Nanobody mutations against an arachnid CDGSH iron-binding zinc finger protein

A cysteine sits at the heart of this site, opening the Cys-Asp-Gly-Ser-His motif that gives the target, an arachnid iron-binding zinc finger protein, its family name. The binder is a nanobody, numbered sequentially along its chain, as is the target. All structures and outcomes here come from computational prediction and may not reflect real binding.

Target sequence: MPGNQEIYLNYLPWATTAIAVGYAIYMTLKTSSEEKKNDKINTKIDLQNSKVVTTCDIEDVGTKSVYCRCWKSSTFPKCDGSHNKHNEETGDNVGPLIIQKK

Starting nanobody: QVQLQESGGGLVQPGGSLRLSCAASGRTDGILFMSWFRQAPGKEREFVAVANWDDDSTFYADSVQGRFTVSRDDAKNTVYLQMNSLKPEDTAVYYCAIERYTDDYYVPAYWGQGTQVTVSA

A model of the two together, with the target as the first chain:
């Protein structure tokens, strides 16, 4: 019966629509998850404290000191180069703060 | 201009060890970091390890922590990567990169050409 073969043709628009809707839902959920997932800057350092505040004495700077701006250094507040991992994983451009005496 | 010479790559069996070297020459004043990255076929480049020239600190990717050790030789401006307990998933081209700060200017990272490490039975 030729009419039965036309059922497939009637379903093609629905199939393509379902794929498009599914992709739109996936993109929406992906975007929402990305926005919700990582608004925190500090994911590692002293998370039990209500606020992380670090003080450094000027005498401890010496001739030059290199400080973390990525919030992932294992030697925080000093930089250990972990911003390189952060940048590679996220496409970010974070570098350290350098304080020096001239 | 800074130049990087990587060496020490090769073929090794699982559980084996290799030691990579990266020697910097030319414009080598003001080294801040020397780092190792790797890229496996069909995968994005990933961070491996970094040696901090300022205070001797080191940092590692989770996937290599405890197996790889980065070290430096200040006299030779050379960074080493000791890779122990190698696994097939460590197979990649390993790249050295250098970051410098001199004359109040951050010098963007310069990359070596890479050395192949293959871990296969």

The target presents a loop (Cys79, Asp80, Gly81), a helix (Ser82 to Glu88) and strands bearing Lys64, Val66, Ile98 and Gln100. Mutated residues are always the binder's. Each variant is built on and compared with the current lead, initially the starting nanobody.

Let's talk about Asp54Leu. Predicted binding is about unchanged. This CDR2 position loses its salt bridge to target Lys64 but still rests against Val66, while binder Glu99 gains a hydrogen bond to target His83. The salt bridge appears dispensable, though leucine brings no advantage and is not kept.

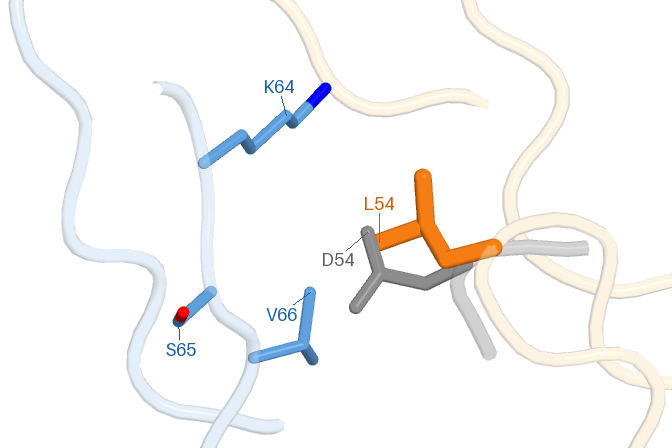
Asp54Leu beside target Lys64, Ser65 and Val66, with the old side chain gray, the new one orange and target residues blue. In every panel, a dashed line is a polar contact in that particular model; the text follows the consensus of the predictions, so the two can differ.

With Asp29Ser + Tyr101Leu, the binder is predicted to bind less avidly than the current lead. Asp29 in CDR1 has no lasting target contact, whereas Tyr101 in CDR3 lies against target Ile98. The variant cannot be placed reliably on the target, and neither mutation can be blamed alone.

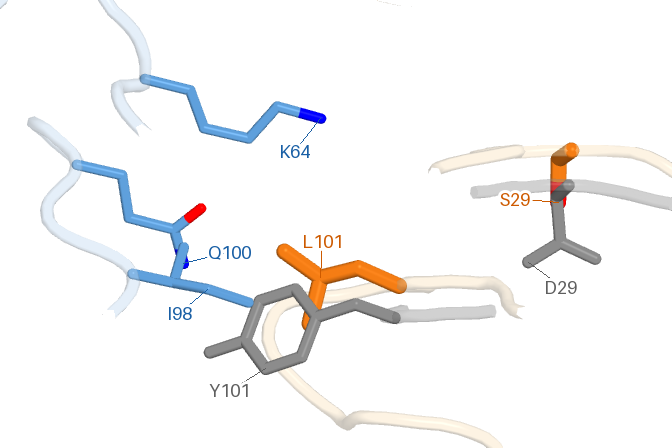
Asp29Ser + Tyr101Leu, with target Lys64, Ile98 and Gln100.

The computed binding call for Thr58Ile + Phe59Leu + Tyr101Gln is essentially no change. In CDR2, position 58 loses a faint contact with target Asp80, and Leu59 reaches only Ser82 where phenylalanine also covers Asp80 and Lys85. Gln101 still meets Ile98. Binder Asp54 leaves the strands, but Phe33 reaches target Asp80 and Glu99 bonds to His83, perhaps compensating. The current lead stays.

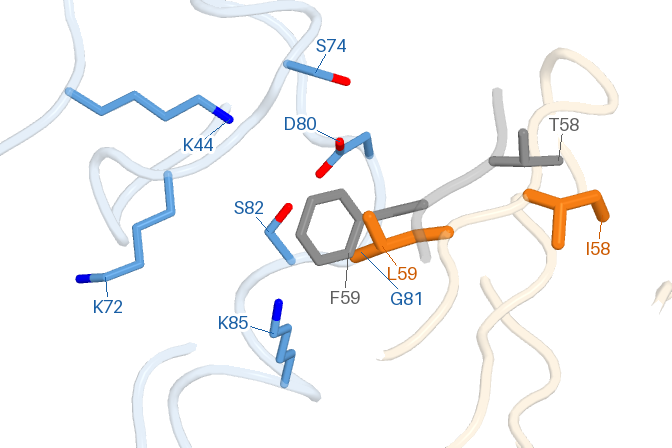
Phe59Leu and Thr58Ile, with target residues including Asp80, Ser82 and Lys85.

Ala109Gln is predicted to help binding. Alanine at this CDR3 position makes no steady contact, while the longer glutamine hydrogen-bonds to Asn84 on the target helix, a natural pairing of amides. Binder Glu99 also bonds to His83 and Tyr101 engages Gln100, although Asp54 slips off Val66. This variant becomes the current lead.

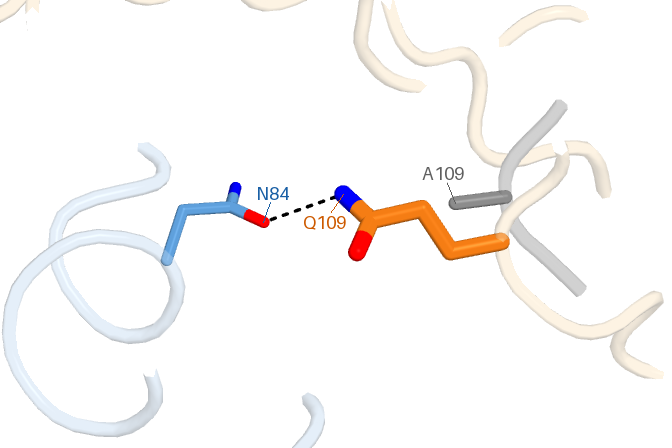
Ala109Gln with target Asn84.

With Val50Ala, the binder is expected to bind less avidly. Val50 in CDR2 sits against target Gly81, which alanine no longer reaches, and binder Tyr101 loses its hold on Gln100. Glycine has no side chain to offer, so the binder probably has to supply the bulk here. Valine stays.

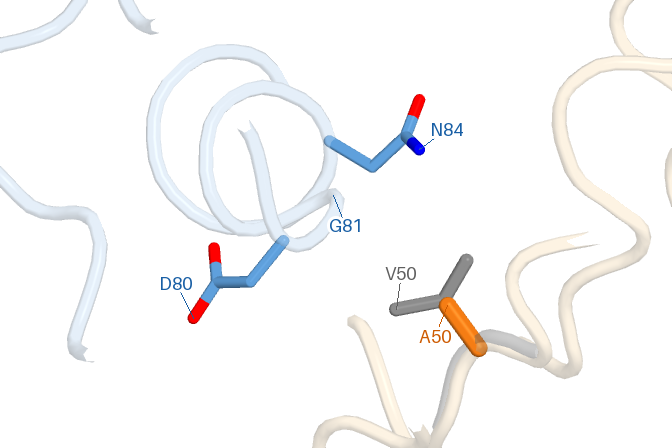
Val50Ala with target Asp80, Gly81 and Asn84.

The computed call for Leu32Ile + Tyr101Leu is a large loss. In the current lead, Leu32 of CDR1 grazes target Lys64, Val66 and Ile98, and Tyr101 lies on Ile98 and hydrogen-bonds to Gln100. Leucine cannot make that side-chain bond, but the variant has no dependable binding arrangement to inspect, so the cause stays open.

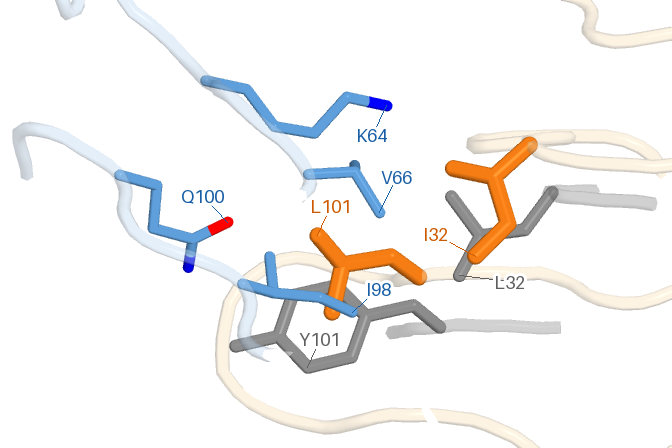
Leu32Ile + Tyr101Leu, with target Lys64, Val66, Ile98 and Gln100.

Next is Leu32Trp + Asp103Tyr + Tyr106Lys, which is predicted to hurt binding. Trp32 settles more fully onto target Lys64, Val66 and Ile98, and Tyr103 in CDR3 covers Gln100 and Lys102 where aspartate only brushes Gln100. However, position 106 loses target Pro96, and binder Gln109 loses its bond to Asn84. Added bulk on the strands seems not to repay those losses.

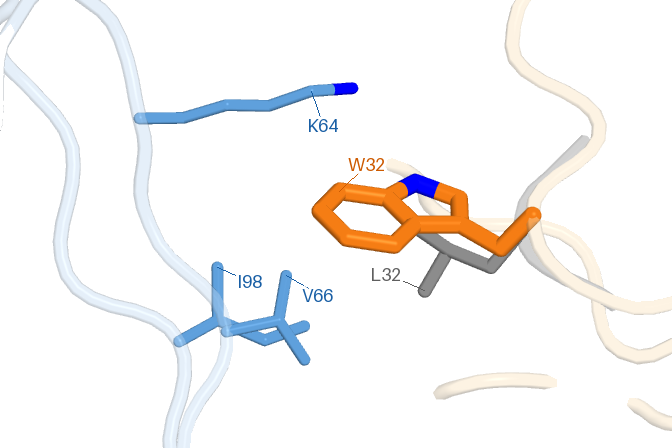
Leu32Trp with target Lys64, Val66 and Ile98.

With Ser35Asn + Tyr101Thr + Tyr106Ile, the binder is predicted to bind less avidly. Asn35 in CDR1 turns a marginal contact with target Asn84 into a hydrogen bond. Meanwhile the short Thr101 gives up Gln100 and only skims Ile98, Ile106 misses Pro96, and binder Asn52 loses its bond to the Cys79 backbone. Any benefit from Asn35 is hidden among these changes.

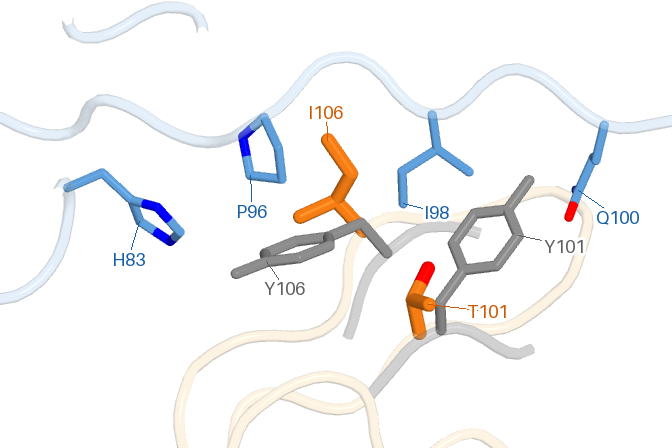
Tyr101Thr and Tyr106Ile, with target His83, Pro96, Ile98 and Gln100.

The predicted binding call for Phe33Tyr is a loss. Phe33 in CDR1 lies across target Cys79, Gly81 and His83. Tyrosine keeps these, adds Asp80 and hydrogen-bonds to the Cys79 backbone, while binder Asp54 loses its salt bridge to Lys64. The contacts do not readily explain the result; burying a hydroxyl here may cost more than its bond returns.

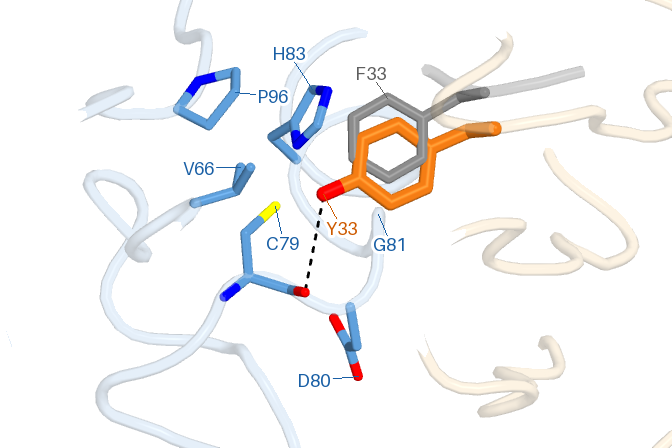
Phe33Tyr with target residues including Cys79, Asp80, Gly81 and His83.

Let's talk about Leu32Asn + Phe59Trp. It is predicted to hurt binding badly, and no convincing complex emerges. Position 32 turns polar beside target Val66 and Ile98, and a larger ring replaces the phenylalanine lying on Asp80, Ser82 and Lys85. Either lost hydrophobic contact or crowding could be responsible.

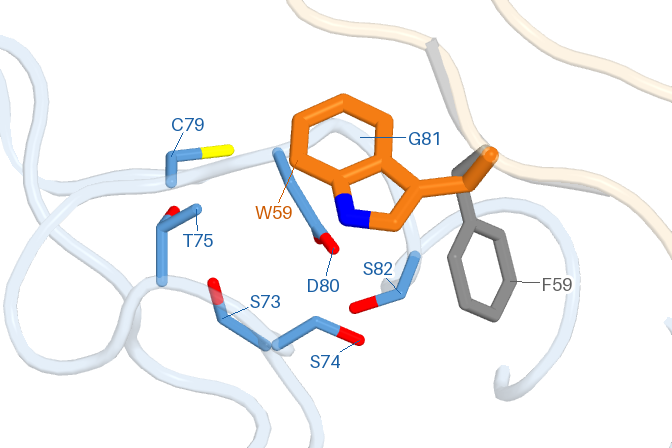
Phe59Trp overlaid on the earlier design's pose, with target residues including Cys79, Asp80, Gly81 and Ser82.

With Glu99Thr, the binder is expected to bind far less avidly. Glu99 in CDR3 hydrogen-bonds to both His83 and Asn84 of the target, and with threonine the prediction finds no trustworthy placement. Threonine is probably too short to span these helix residues, and it lacks the carboxylate that accepts their bonds. Glutamate stays.

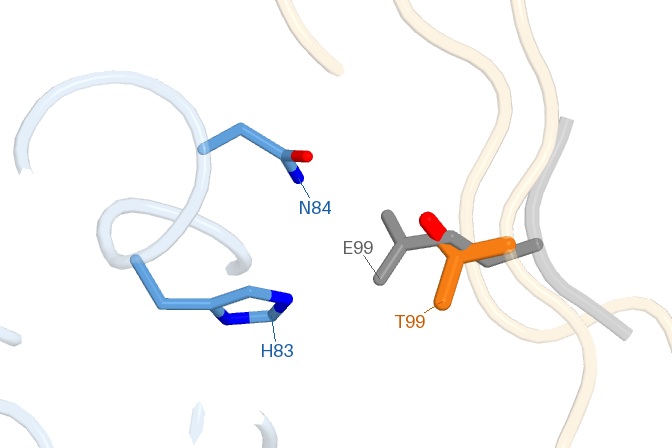
Glu99Thr overlaid on the earlier design's pose, with target His83 and Asn84.

The computed call for Asp54Gln + Thr58Lys + Tyr105Asn is a gain. Gln54 exchanges the salt bridge to target Lys64 for contact with Val66. Lys58 comes just within reach of Asp80, whose opposite charge may help, and position 105 in CDR3 has no steady contact before or after. No mutation can be credited separately, and all three enter the current lead.

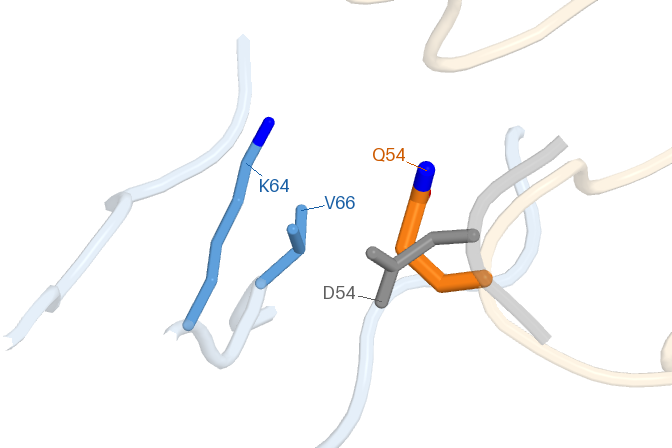
Asp54Gln with target Lys64 and Val66.

Phe59Trp + Asp104Ser is predicted to hurt binding severely, leaving the binder's position uncertain. It enlarges the ring over target Asp80, Ser82 and Lys85, and removes the CDR3 carboxylate that bonds to Gln100 and pairs with Lys102. Tryptophan at 59 has now accompanied two large losses, which suggests crowding, although it is not tested alone.

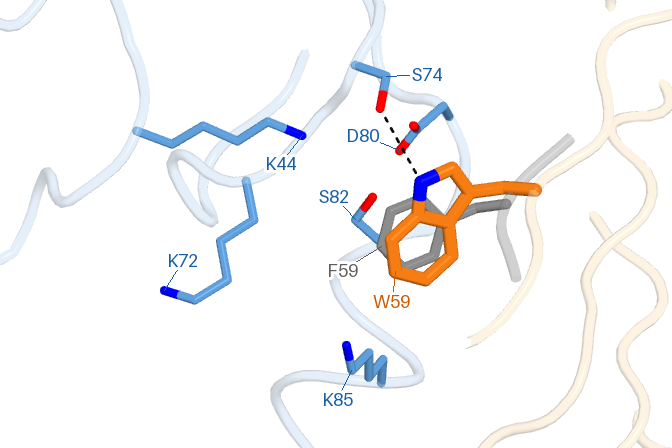
Phe59Trp with target residues including Asp80, Ser82 and Lys85.

With Asn52Ser, the binder is expected to bind much as before. The shorter CDR2 side chain drops the hydrogen bond to the target Cys79 backbone, while binder Ser57 moves against Asp80. That bond appears replaceable, but the current lead keeps asparagine.

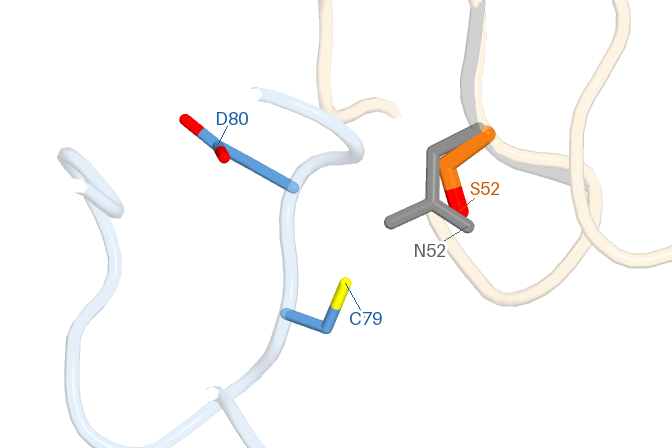
Asn52Ser with target Cys79 and Asp80.

The predicted binding call for Tyr101Leu + Tyr106His is a gain. Leu101 only brushes target Lys64, Ile98 and Gln100, where tyrosine rests on Ile98, and position 106 has no steady contact either way in this background. Binder Asn105 now bonds to Gln100, while Asp104 releases Gln100 and Lys102. Leu101 featured in two earlier losses, so its effect may depend on the surrounding sequence. Both mutations join the current lead.

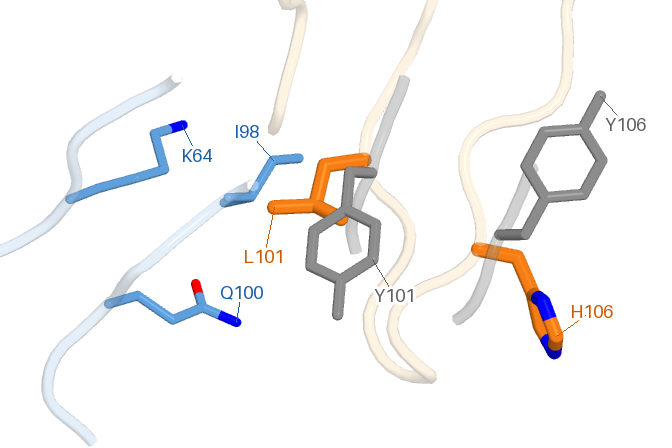
Tyr101Leu + Tyr106His, with target Lys64, Ile98 and Gln100.

Let's talk about Asn52Pro + Gln109Asn. It weakens predicted binding. Pro52 touches target Asp80 but cannot donate a bond to the Cys79 backbone, and Asn109, one methylene shorter than glutamine, no longer reaches Asn84. Binder Gln54 also leaves Val66, and Phe59 leaves Asp80. Since serine is tolerated at 52, proline's rigidity or the lost Asn84 bond seems the likelier cause.

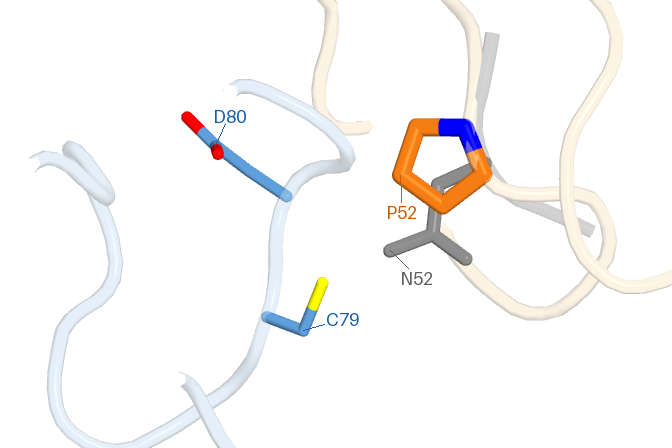
Asn52Pro with target Cys79 and Asp80.

With Leu32Asp + Phe33Thr + Gln54Phe, the binder is expected to bind far less avidly. Asp32 gains a salt bridge to target Lys64, and Phe54 covers Cys79 as well as Val66. Thr33, however, abandons Cys79, Asp80, Gly81 and His83 and only grazes Asn84. Binder Asn52 shifts its bond to the Asp80 backbone, and Asn105 loses Gln100. Removing the central ring is a plausible cause, though not an isolated one.

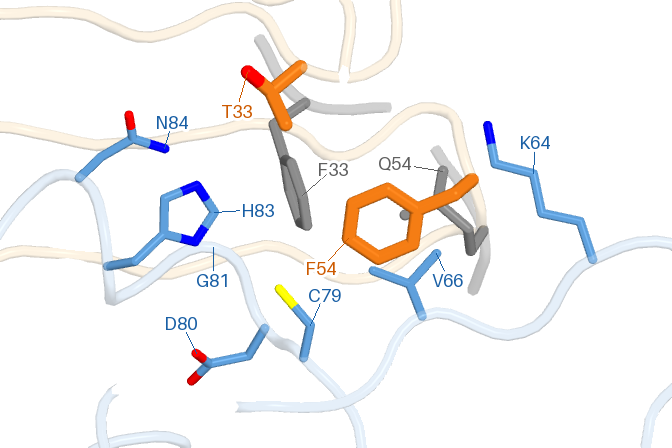
Phe33Thr and Gln54Phe, with target residues including Val66, Cys79, Gly81 and His83.

The computed call for Ser57Arg is a loss. Serine in CDR2 lightly touches target Thr75, Cys79 and Asp80. Arginine hydrogen-bonds to Thr75 and lies along Lys78 and Asp80, but this puts its positive charge near that of Lys78. Binder Phe33 also loses Asp80, and Gln54 loses Val66. Repulsion and displacement probably outweigh the new bond.

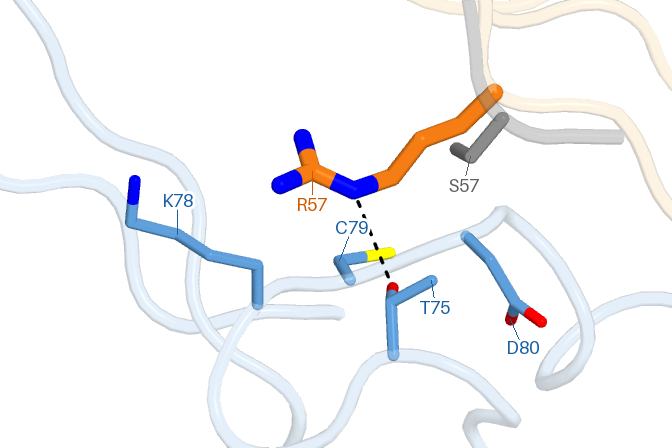
Ser57Arg with target Thr75, Lys78, Cys79 and Asp80.

The best design overall carries Asp54Gln + Thr58Lys + Tyr101Leu + Tyr105Asn + Tyr106His + Ala109Gln. It is predicted to bind far better than the starting nanobody, with moderate confidence in the modelled interface.

Final nanobody: QVQLQESGGGLVQPGGSLRLSCAASGRTDGILFMSWFRQAPGKEREFVAVANWQDDSKFYADSVQGRFTVSRDDAKNTVYLQMNSLKPEDTAVYYCAIERLTDDNHVPQYWGQGTQVTVSA

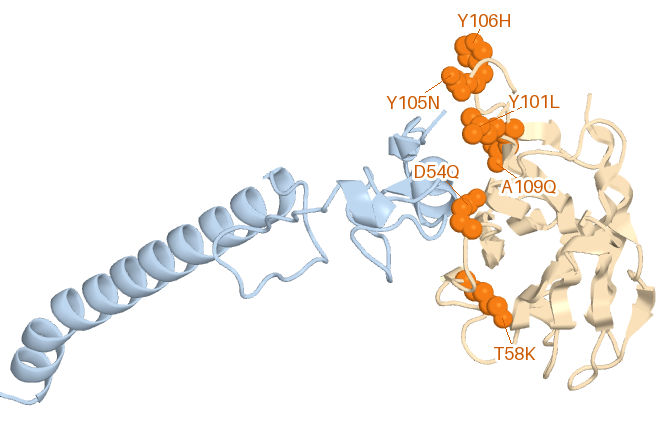
The whole final complex, with the target pale blue, the binder pale orange and side chains that differ from the start as orange spheres.

The predictions favor a binder that lays nonpolar side chains over the target's Cys79 to His83 stretch: phenylalanine at 33, the bulk of valine at 50 against Gly81, and phenylalanine at 59, where leucine passes in one combination. They also favor long polar side chains reaching the helix, with Glu99 bonding to His83 and Asn84, and Gln109 to Asn84. Framework residues Phe37, Phe47 and Arg45, never varied here, cover the rest of the helix, with Arg45 pairing with target Glu88.

The target strands appear more forgiving. Binder Gln54 meets Val66 and Asn105 bonds to Gln100, while salt bridges to Lys64 and Lys102 seem optional. The predictions argue against shortening binder residues 50 or 99, adding a hydroxyl at 33, or placing arginine at 57 beside target Lys78. Less certainly, because they come only in combinations, tryptophan at 59 and shorter side chains at 33 or 109 also look worth avoiding.